A tyrosine on a β-strand sits at the heart of this site, with a tryptophan on another strand, a second tryptophan in a loop and a pair of glutamates nearby. The surface belongs to the target, the HisH subunit of an archaeal imidazole glycerol phosphate synthase, and the binder is a nanobody. All structures and binding effects described here are computed, and none is measured in a laboratory.

Target sequence: MKTILVLDSGVGNLASISASLRRAGATPKTVSSTIDEDGFDGLVIPGVGSYSAAFRKVDEERNRIKKLVEQGTPVLGICLGLQLMFRGSEEGKPGEEGLCFFKGFVRRLPSSRLPHIGWNIVEVVRESRLLEGLEKGFYAYFIHSYAPLEYVDQEASGFTSYSGHKFPAVFEKDNVFGTQFHPEKSWQPGLRILSNFVNLCRR

Starting nanobody: QLQLVESGGGLVQAGGSMRLSCAASRNIIEYVMGWHRQAPGKQRELVAKIFPDAPLYADSVKGRFTISRDNTKNTVYLQMNSLKVEDTAVYYCAAQDLLTGAEYWGQGTQVTVSS

Computed backbone of the complex, before any changes:
């Protein structure tokens, strides 16, 4: 049984991700800090709510999260959690630097209809451990106005399109993973993704 | 449980148009609805799918085919324009329950495009 820490930034509802991790065969443990935590197999950085609050939590945890990644601990960023893995965001303040696990920058979607809310197709464009067993085109649930519009192709494994603009929705590099959509709200495809993440956690 | 019945197939000249319909035995709102085709001697391939309003098309049909659904009639359509001889196949309606992954298939309807 894998223990997965879920980082609580004080914003958003963590019940869905916790329930989905249980369905994926893991024991979720919600924590406000990772500093004194031992005996866990992976970390989820969730995200709904304000960019500023999520950034502050990640900034407080920055050194520990980077150490976990260096030690090979799988880390999954969901929505805002993914966005915090880039250099920065247009939603953030000047000087607010993200975790820089992925190269690039988060920008507002070029659309007159925001946020992007609802089910949309994700096209798999390269081999992905996180997306193993999914169809090349699968549906997932999106809720966001910003996305990593500056990115390195090799780090992006799945793409979607909204308002005529194609952008990446799934990222993967070494033991760091991210989805712009919410796998905890994406039914069978989402459960597959979370199960793949849990299986990537050692033991 | 869920039954799917295709209609609208037949013979059409290249460059022509045809509309396929797929009637479902019950509400389809929570299903990924799609069309697949199988040409003689070839494997069945995805043509288009949609859920709820976000379509995906095979590259070979983009810009020529349009999938749509009418949840009030429990019906899915495939509008096929600018038809080519290589579009000749048996066309199957398919549904996937997104919550469980269960799949349902129709019996198929023949589409023949003559030159």
């Amino acid at each position: 049984m894998k223990t997965i820490l879920v980082l609580d930034s004080g914003v958003g509802n963590l019940a869905s991700i916790s329930a989905s991790l249980r369905r994926a065969g893991a024991t979720p443990k919600t924590v406000s800090s990772t500093i004194d935590e031992d005996g866990f197999d992976g970390l989820v950085i969730p995200g709904v709510g304000s960019y500023s609050a999520a950034f502050r939590k990640v900034d407080e945890e920055r050194n520990r999260i980077k150490k976990l990644v260096e030690q090979g601990t799988p880390v999954l960023g969901i929505c805002l959690g993914l966005q915090l893995m880039f250099r920065g965001s247009e939603e953030g303040k000047p000087g607010e630097e993200g975790l820089c696990f992925f190269k690039g920058f988060v920008r507002r979607l070029p659309s007159s209809r925001l946020p992007h809310i609802g089910w949309n197709i994700v096209e798999v464009v390269r081999e992905s451990r996180l997306l193993e067993g999914l169809e090349k085109g699968f549906y997932a649930y999106f809720i966001h106005s910003y996305a990593p519009l500056e990115y390195v192709d090799q780090e992006a494994s799945g793409f979607t399109s909204y308002s005529g603009h194609k952008f990446p929705a799934v990222f993967e590099k070494d033991n760091v993973f991210g989805t712009q959509f919410h796998p905890e709200k994406s039914w069978q495809p989402g459960l597959r993704i979370l199960s793949n993440f849990v299986n990537l956690c050692r033991r | 449980q869920l039954q799917l019945v295709e209609s609208g197939g037949g013979l059409v000249q290249a460059g022509g148009s045809m509309r396929l319909s797929c009637a479902a035995s019950r509400n389809i709102i929570e299903y990924v609805m799609g069309w697949h085709r199988q040409a003689p001697g070839k494997q069945r391939e995805l043509v288009a799918k949609i859920f709820p309003d976000a379509p995906l098309y095979a590259d070979s049909v983009k810009g020529r085919f349009t999938i749509s659904r009418d949840n009030t009639k429990n019906t899915v359509y495939l509008q096929m324009n600018s038809l080519k001889v290589e579009d000749t196949a048996v066309y199957y309606c398919a549904a996937q329950d997104l919550l469980t992954g269960a799949e349902y298939w129709g019996q198929g309807t023949q589409v023949t495009v003559s030159s």

Numbering runs sequentially along each chain, not by an antibody scheme. At the start, the target's Tyr139 meets binder Val32 in CDR1 and Lys49, Phe51 and Ala54 in CDR2, while CDR3 lies against target Trp119 and the stretch from Trp187 to Pro189.

The first variant, Ala54Tyr, enlarges a CDR2 residue whose backbone hydrogen-bonds to target Tyr139. It is predicted to weaken binding greatly. The new tyrosine keeps that bond and rests against target Trp119 and Asn120, so the contacts do not explain the loss, though the ring may be hard to accommodate.

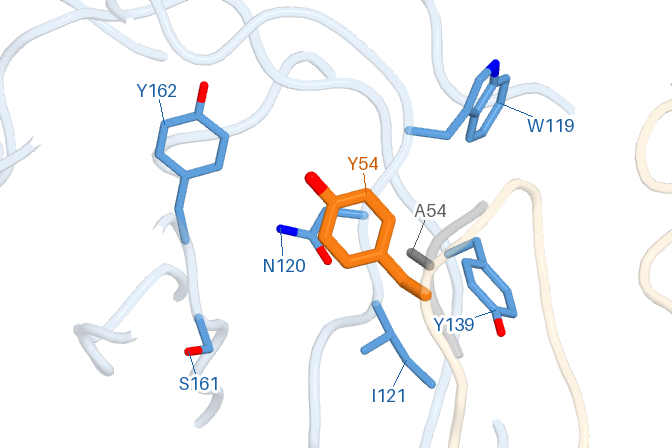
Ala54Tyr near target Trp119, Asn120 and Tyr139, with the old side chain gray, the new one orange and target residues blue. Only one of the repeated predictions is pictured each time, with dashes for its possible hydrogen bonds; the text goes by what most predictions agree on, which may be fewer bonds.

Leu99Arg replaces a CDR3 leucine that lies against target Trp187. The modelled interaction gets stronger, and this becomes the best design so far. Arginine touches the same tryptophan, and its positive charge may add a cation–π attraction to the indole ring.

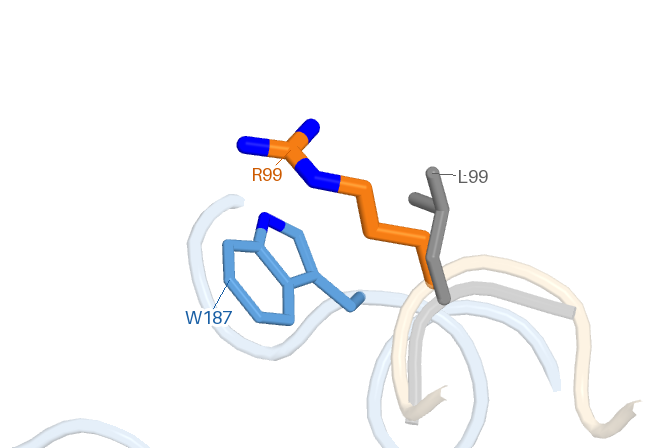
Leu99Arg beside target Trp187.

Arg99Tyr exchanges that arginine on target Trp187 for an aromatic residue. The variant underperforms in silico. Tyrosine still meets the indole, but a neutral ring seems a poorer partner for it than a cation.

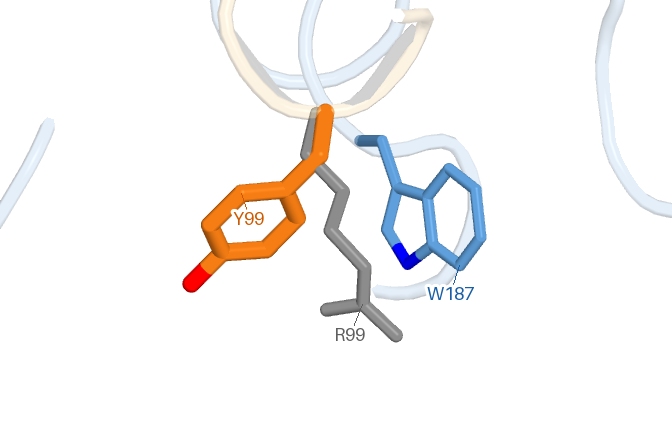
Arg99Tyr beside target Trp187.

Leu98Val shortens a CDR3 residue that contacts target Trp119, Trp187 and Pro189 and shares a main-chain hydrogen bond with Gln188. This edit is predicted to impair binding. Valine retains the bond and the Trp119 contact, but is apparently too short to reach Trp187 and Pro189.

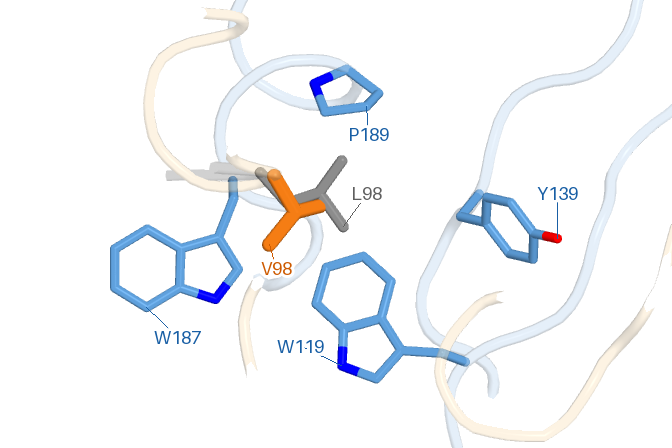
Leu98Val among target Trp119, Tyr139, Trp187 and Pro189.

Lys49Tyr changes the CDR2 lysine that forms a salt bridge with target Glu135, hydrogen-bonds to the Gly137 backbone and leans on Tyr139. The variant is predicted to bind far more weakly. It has no reliable modelled placement on the target, which suggests that the lysine's polar bonds help anchor the binder, or that a ring does not fit here.

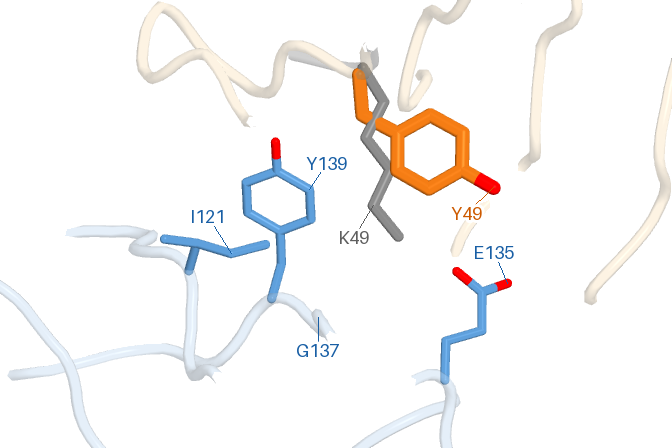
Lys49Tyr, overlaid on the earlier design's pose, with target Glu135, Gly137 and Tyr139.

Phe51Tyr/Leu98Tyr alters two loops. In CDR2, Phe51 touches target Trp119 and Tyr139 and bonds to the latter through its backbone, while Leu98 in CDR3 spans target Trp119, Trp187 and Pro189. The pair underperforms badly in silico. The bound arrangement is uncertain; hydroxyl groups may be unwelcome in this nonpolar cluster, but neither edit can be singled out.

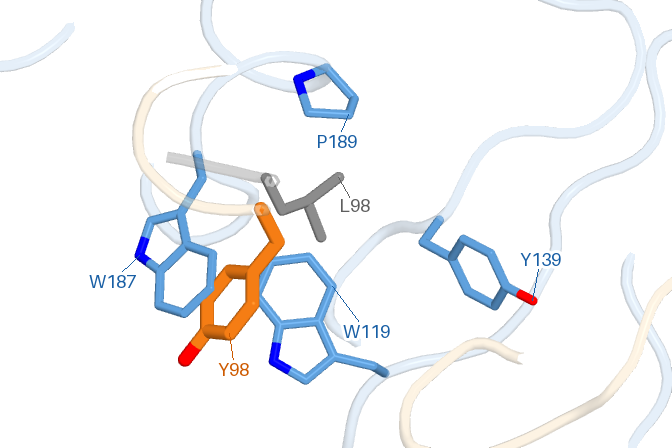
Leu98Tyr, overlaid on the earlier design's pose, with target Trp119, Tyr139, Trp187 and Pro189.

Arg99Ile puts a branched hydrocarbon where arginine meets target Trp187. The modelled interaction gets weaker. Isoleucine keeps the contact, as leucine and tyrosine do, so arginine probably offers something beyond nonpolar surface.

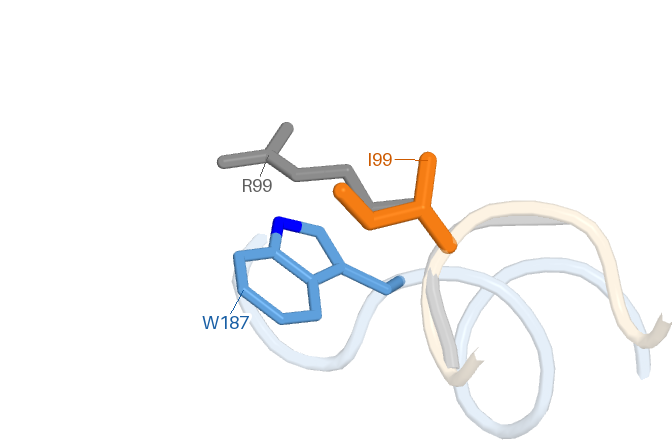
Arg99Ile beside target Trp187.

Lys49Thr/Ala54Trp replaces both the lysine that engages target Glu135, Gly137 and Tyr139 and the alanine whose backbone bonds to Tyr139. Together the edits are predicted to impair binding severely, and no dependable complex emerges. Threonine cannot form a salt bridge and tryptophan may crowd the interface, so either or both could be responsible.

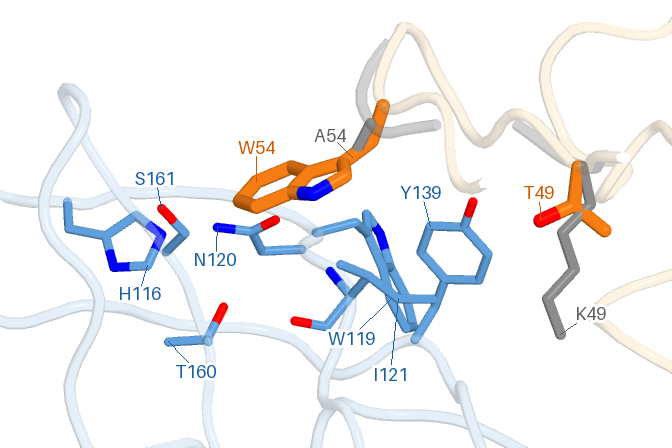
Lys49Thr/Ala54Trp, overlaid on the earlier design's pose, with target Trp119, Asn120, Ile121 and Tyr139.

Leu56Phe enlarges a CDR2 residue resting on target Ile121 and Glu123. It is predicted to strengthen binding and joins Arg99 in the best design so far. The ring keeps both contacts and extends to target Lys136 and Gly137, and this wider coverage is the likely benefit. Elsewhere, binder Arg99 gains a backbone hydrogen bond to target Gln188, and framework Asp59 comes close to the like-charged target Glu123.

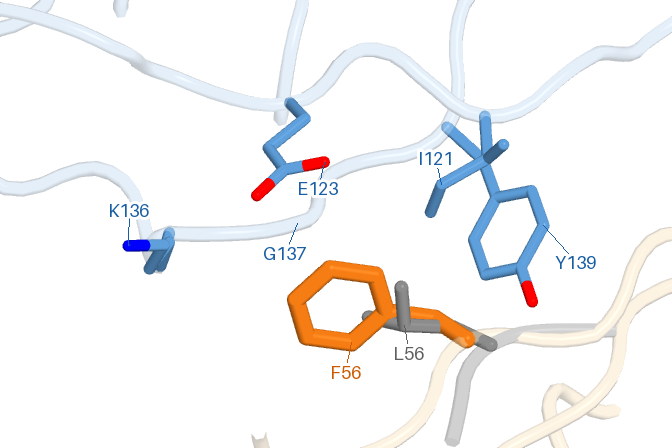
Leu56Phe with target Ile121, Glu123, Lys136 and Gly137.

Pro52Ala/Gly101Asn changes a CDR2 proline that now only grazes target Trp119 and a CDR3 glycine that scarcely reaches target Gln188. The variant outperforms the best design so far in silico, and both edits are carried forward. Ala52 settles against Trp119 and Asn101 against Gln188. Either closer fit could account for the gain.

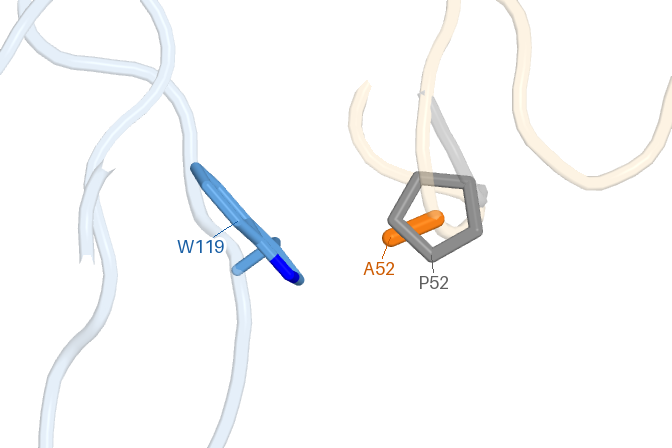
Pro52Ala beside target Trp119.

Arg99Asp reverses the charge of the residue that lies on target Trp187 and bonds through its backbone to Gln188. The modelled interaction gets much weaker. Both contacts persist, which points to charge as the cause: a carboxylate is costly to shield from water and poorly matched to an electron-rich ring face.

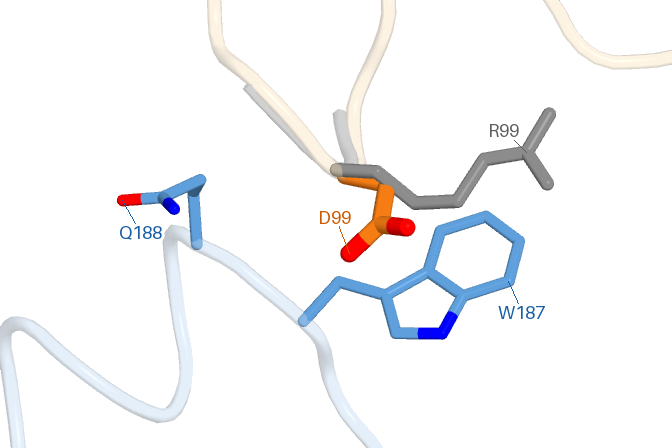
Arg99Asp with target Trp187 and Gln188.

Asn101Tyr places a ring where asparagine touches target Gln188. Predicted binding is essentially unchanged, so Asn101 stays. Tyrosine reaches target Pro189 as well as Gln188, suggesting that this position has room for bulk but gains little from it.

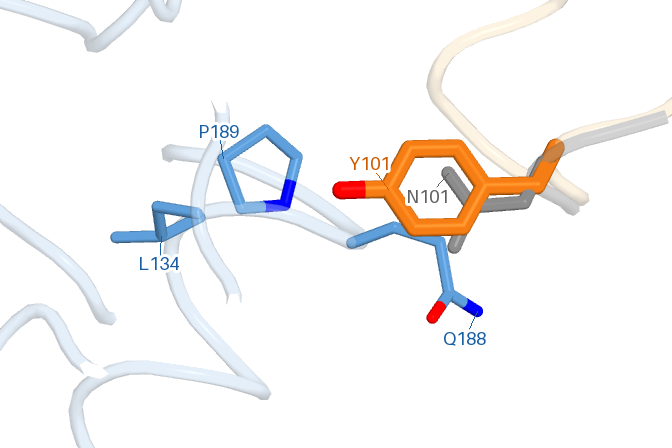
Asn101Tyr with target Leu134, Gln188 and Pro189.

Leu98Gly/Asn101Asp removes the side chain spanning target Trp119, Trp187 and Pro189 and turns the asparagine on target Gln188 into an acid. This variant is predicted to bind much more weakly. Gly98 keeps only its main-chain bond, Asp101 remains on Gln188, and binder Phe51 picks up target Trp187. The lost leucine packing is a plausible cause, though the new charge may contribute.

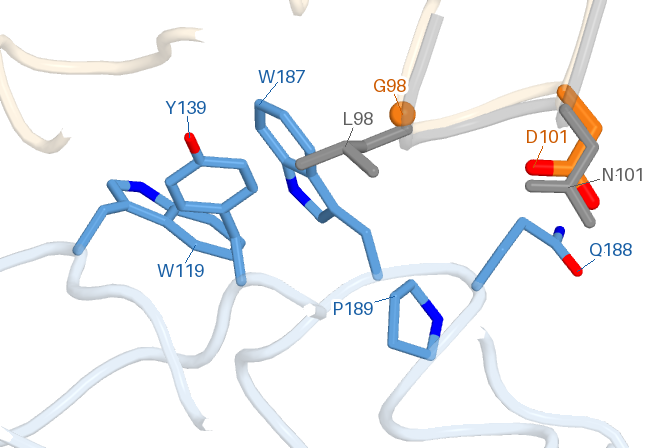
Leu98Gly/Asn101Asp with target Trp119, Trp187, Gln188 and Pro189.

Pro55Ile replaces a CDR2 proline in marginal contact with target Ile121 and Tyr139. The edit is predicted to weaken binding. Isoleucine makes equally little contact, while binder Ala54 and Leu98 gain packing against Tyr139. The contacts offer no explanation; perhaps proline helps hold the loop's shape.

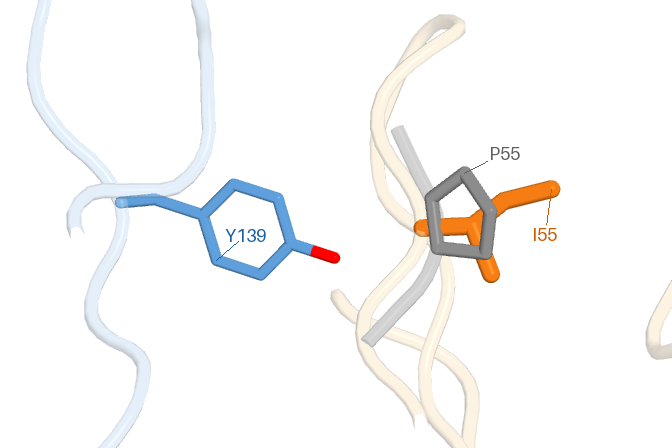
Pro55Ile near target Tyr139.

Leu98Tyr, this time alone, substitutes a ring for the leucine among target Trp119, Trp187 and Pro189. It underperforms in silico. Yet tyrosine preserves the leucine's contacts, touches target Tyr139 and hydrogen-bonds to its backbone, and binder Lys49 also gains a backbone hydrogen bond with Tyr139. The cost of fitting in a larger, more polar group may outweigh these additions.

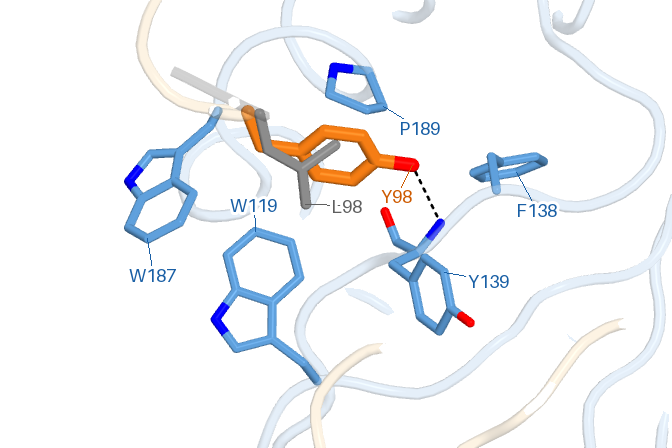
Leu98Tyr among target Trp119, Tyr139, Trp187 and Pro189.

Phe56Leu restores leucine where the ring covers target Ile121, Glu123, Lys136 and Gly137. The reversal is predicted to impair binding, even though binder Asp59 is no longer close to target Glu123. Leucine loses the Lys136 contact, supporting the idea that phenylalanine's reach matters.

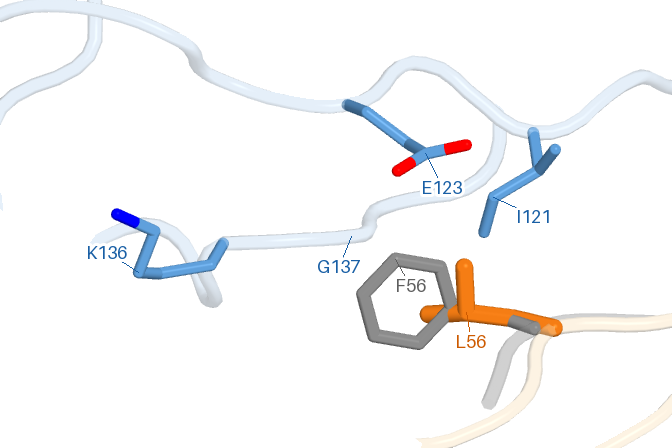
Phe56Leu with target Ile121, Glu123, Lys136 and Gly137.

Arg99Trp/Asn101Asp changes the arginine on target Trp187 and the asparagine on target Gln188. The modelled interaction gets far weaker. Both contacts survive, as does the backbone bond from binder position 99 to Gln188. Losing a positive charge while adding a negative one may be the problem, but the two effects cannot be separated.

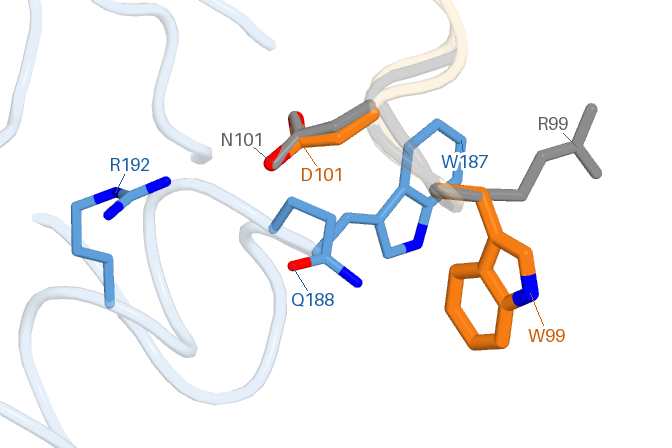
Arg99Trp/Asn101Asp with target Trp187, Gln188 and Arg192.

The best design overall carries Pro52Ala/Leu56Phe/Leu99Arg/Gly101Asn. It is predicted to bind far more tightly than the starting nanobody, and its interface is modelled with confidence.

Final sequence: QLQLVESGGGLVQAGGSMRLSCAASRNIIEYVMGWHRQAPGKQRELVAKIFADAPFYADSVKGRFTISRDNTKNTVYLQMNSLKVEDTAVYYCAAQDLRTNAEYWGQGTQVTVSS

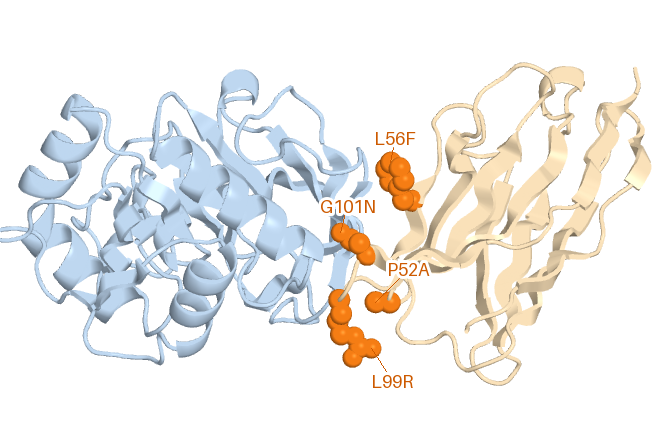
The whole final complex, with the target pale blue, the binder pale orange and side chains that differ from the start as orange spheres.

The predictions favor a binder that surrounds target Tyr139 with Val32, Lys49 and Phe51, the lysine also pairing with target Glu135. In CDR2 they prefer a small residue at 54, proline at 55 and phenylalanine at 56, whose ring stretches from target Ile121 to Lys136. In CDR3 they favor leucine at 98, sized to bridge the target's two tryptophans, and positively charged arginine at 99 against target Trp187. Binder Ala52 and Asn101 are favored as a pair, and position 101 also tolerates tyrosine.

They argue against replacing binder Lys49, placing a large ring at 54, shrinking or enlarging Leu98, and putting a neutral or, above all, an acidic residue at 99. Extra contact alone does not ensure stronger predicted binding: each side chain must also suit its patch of the target in size and charge.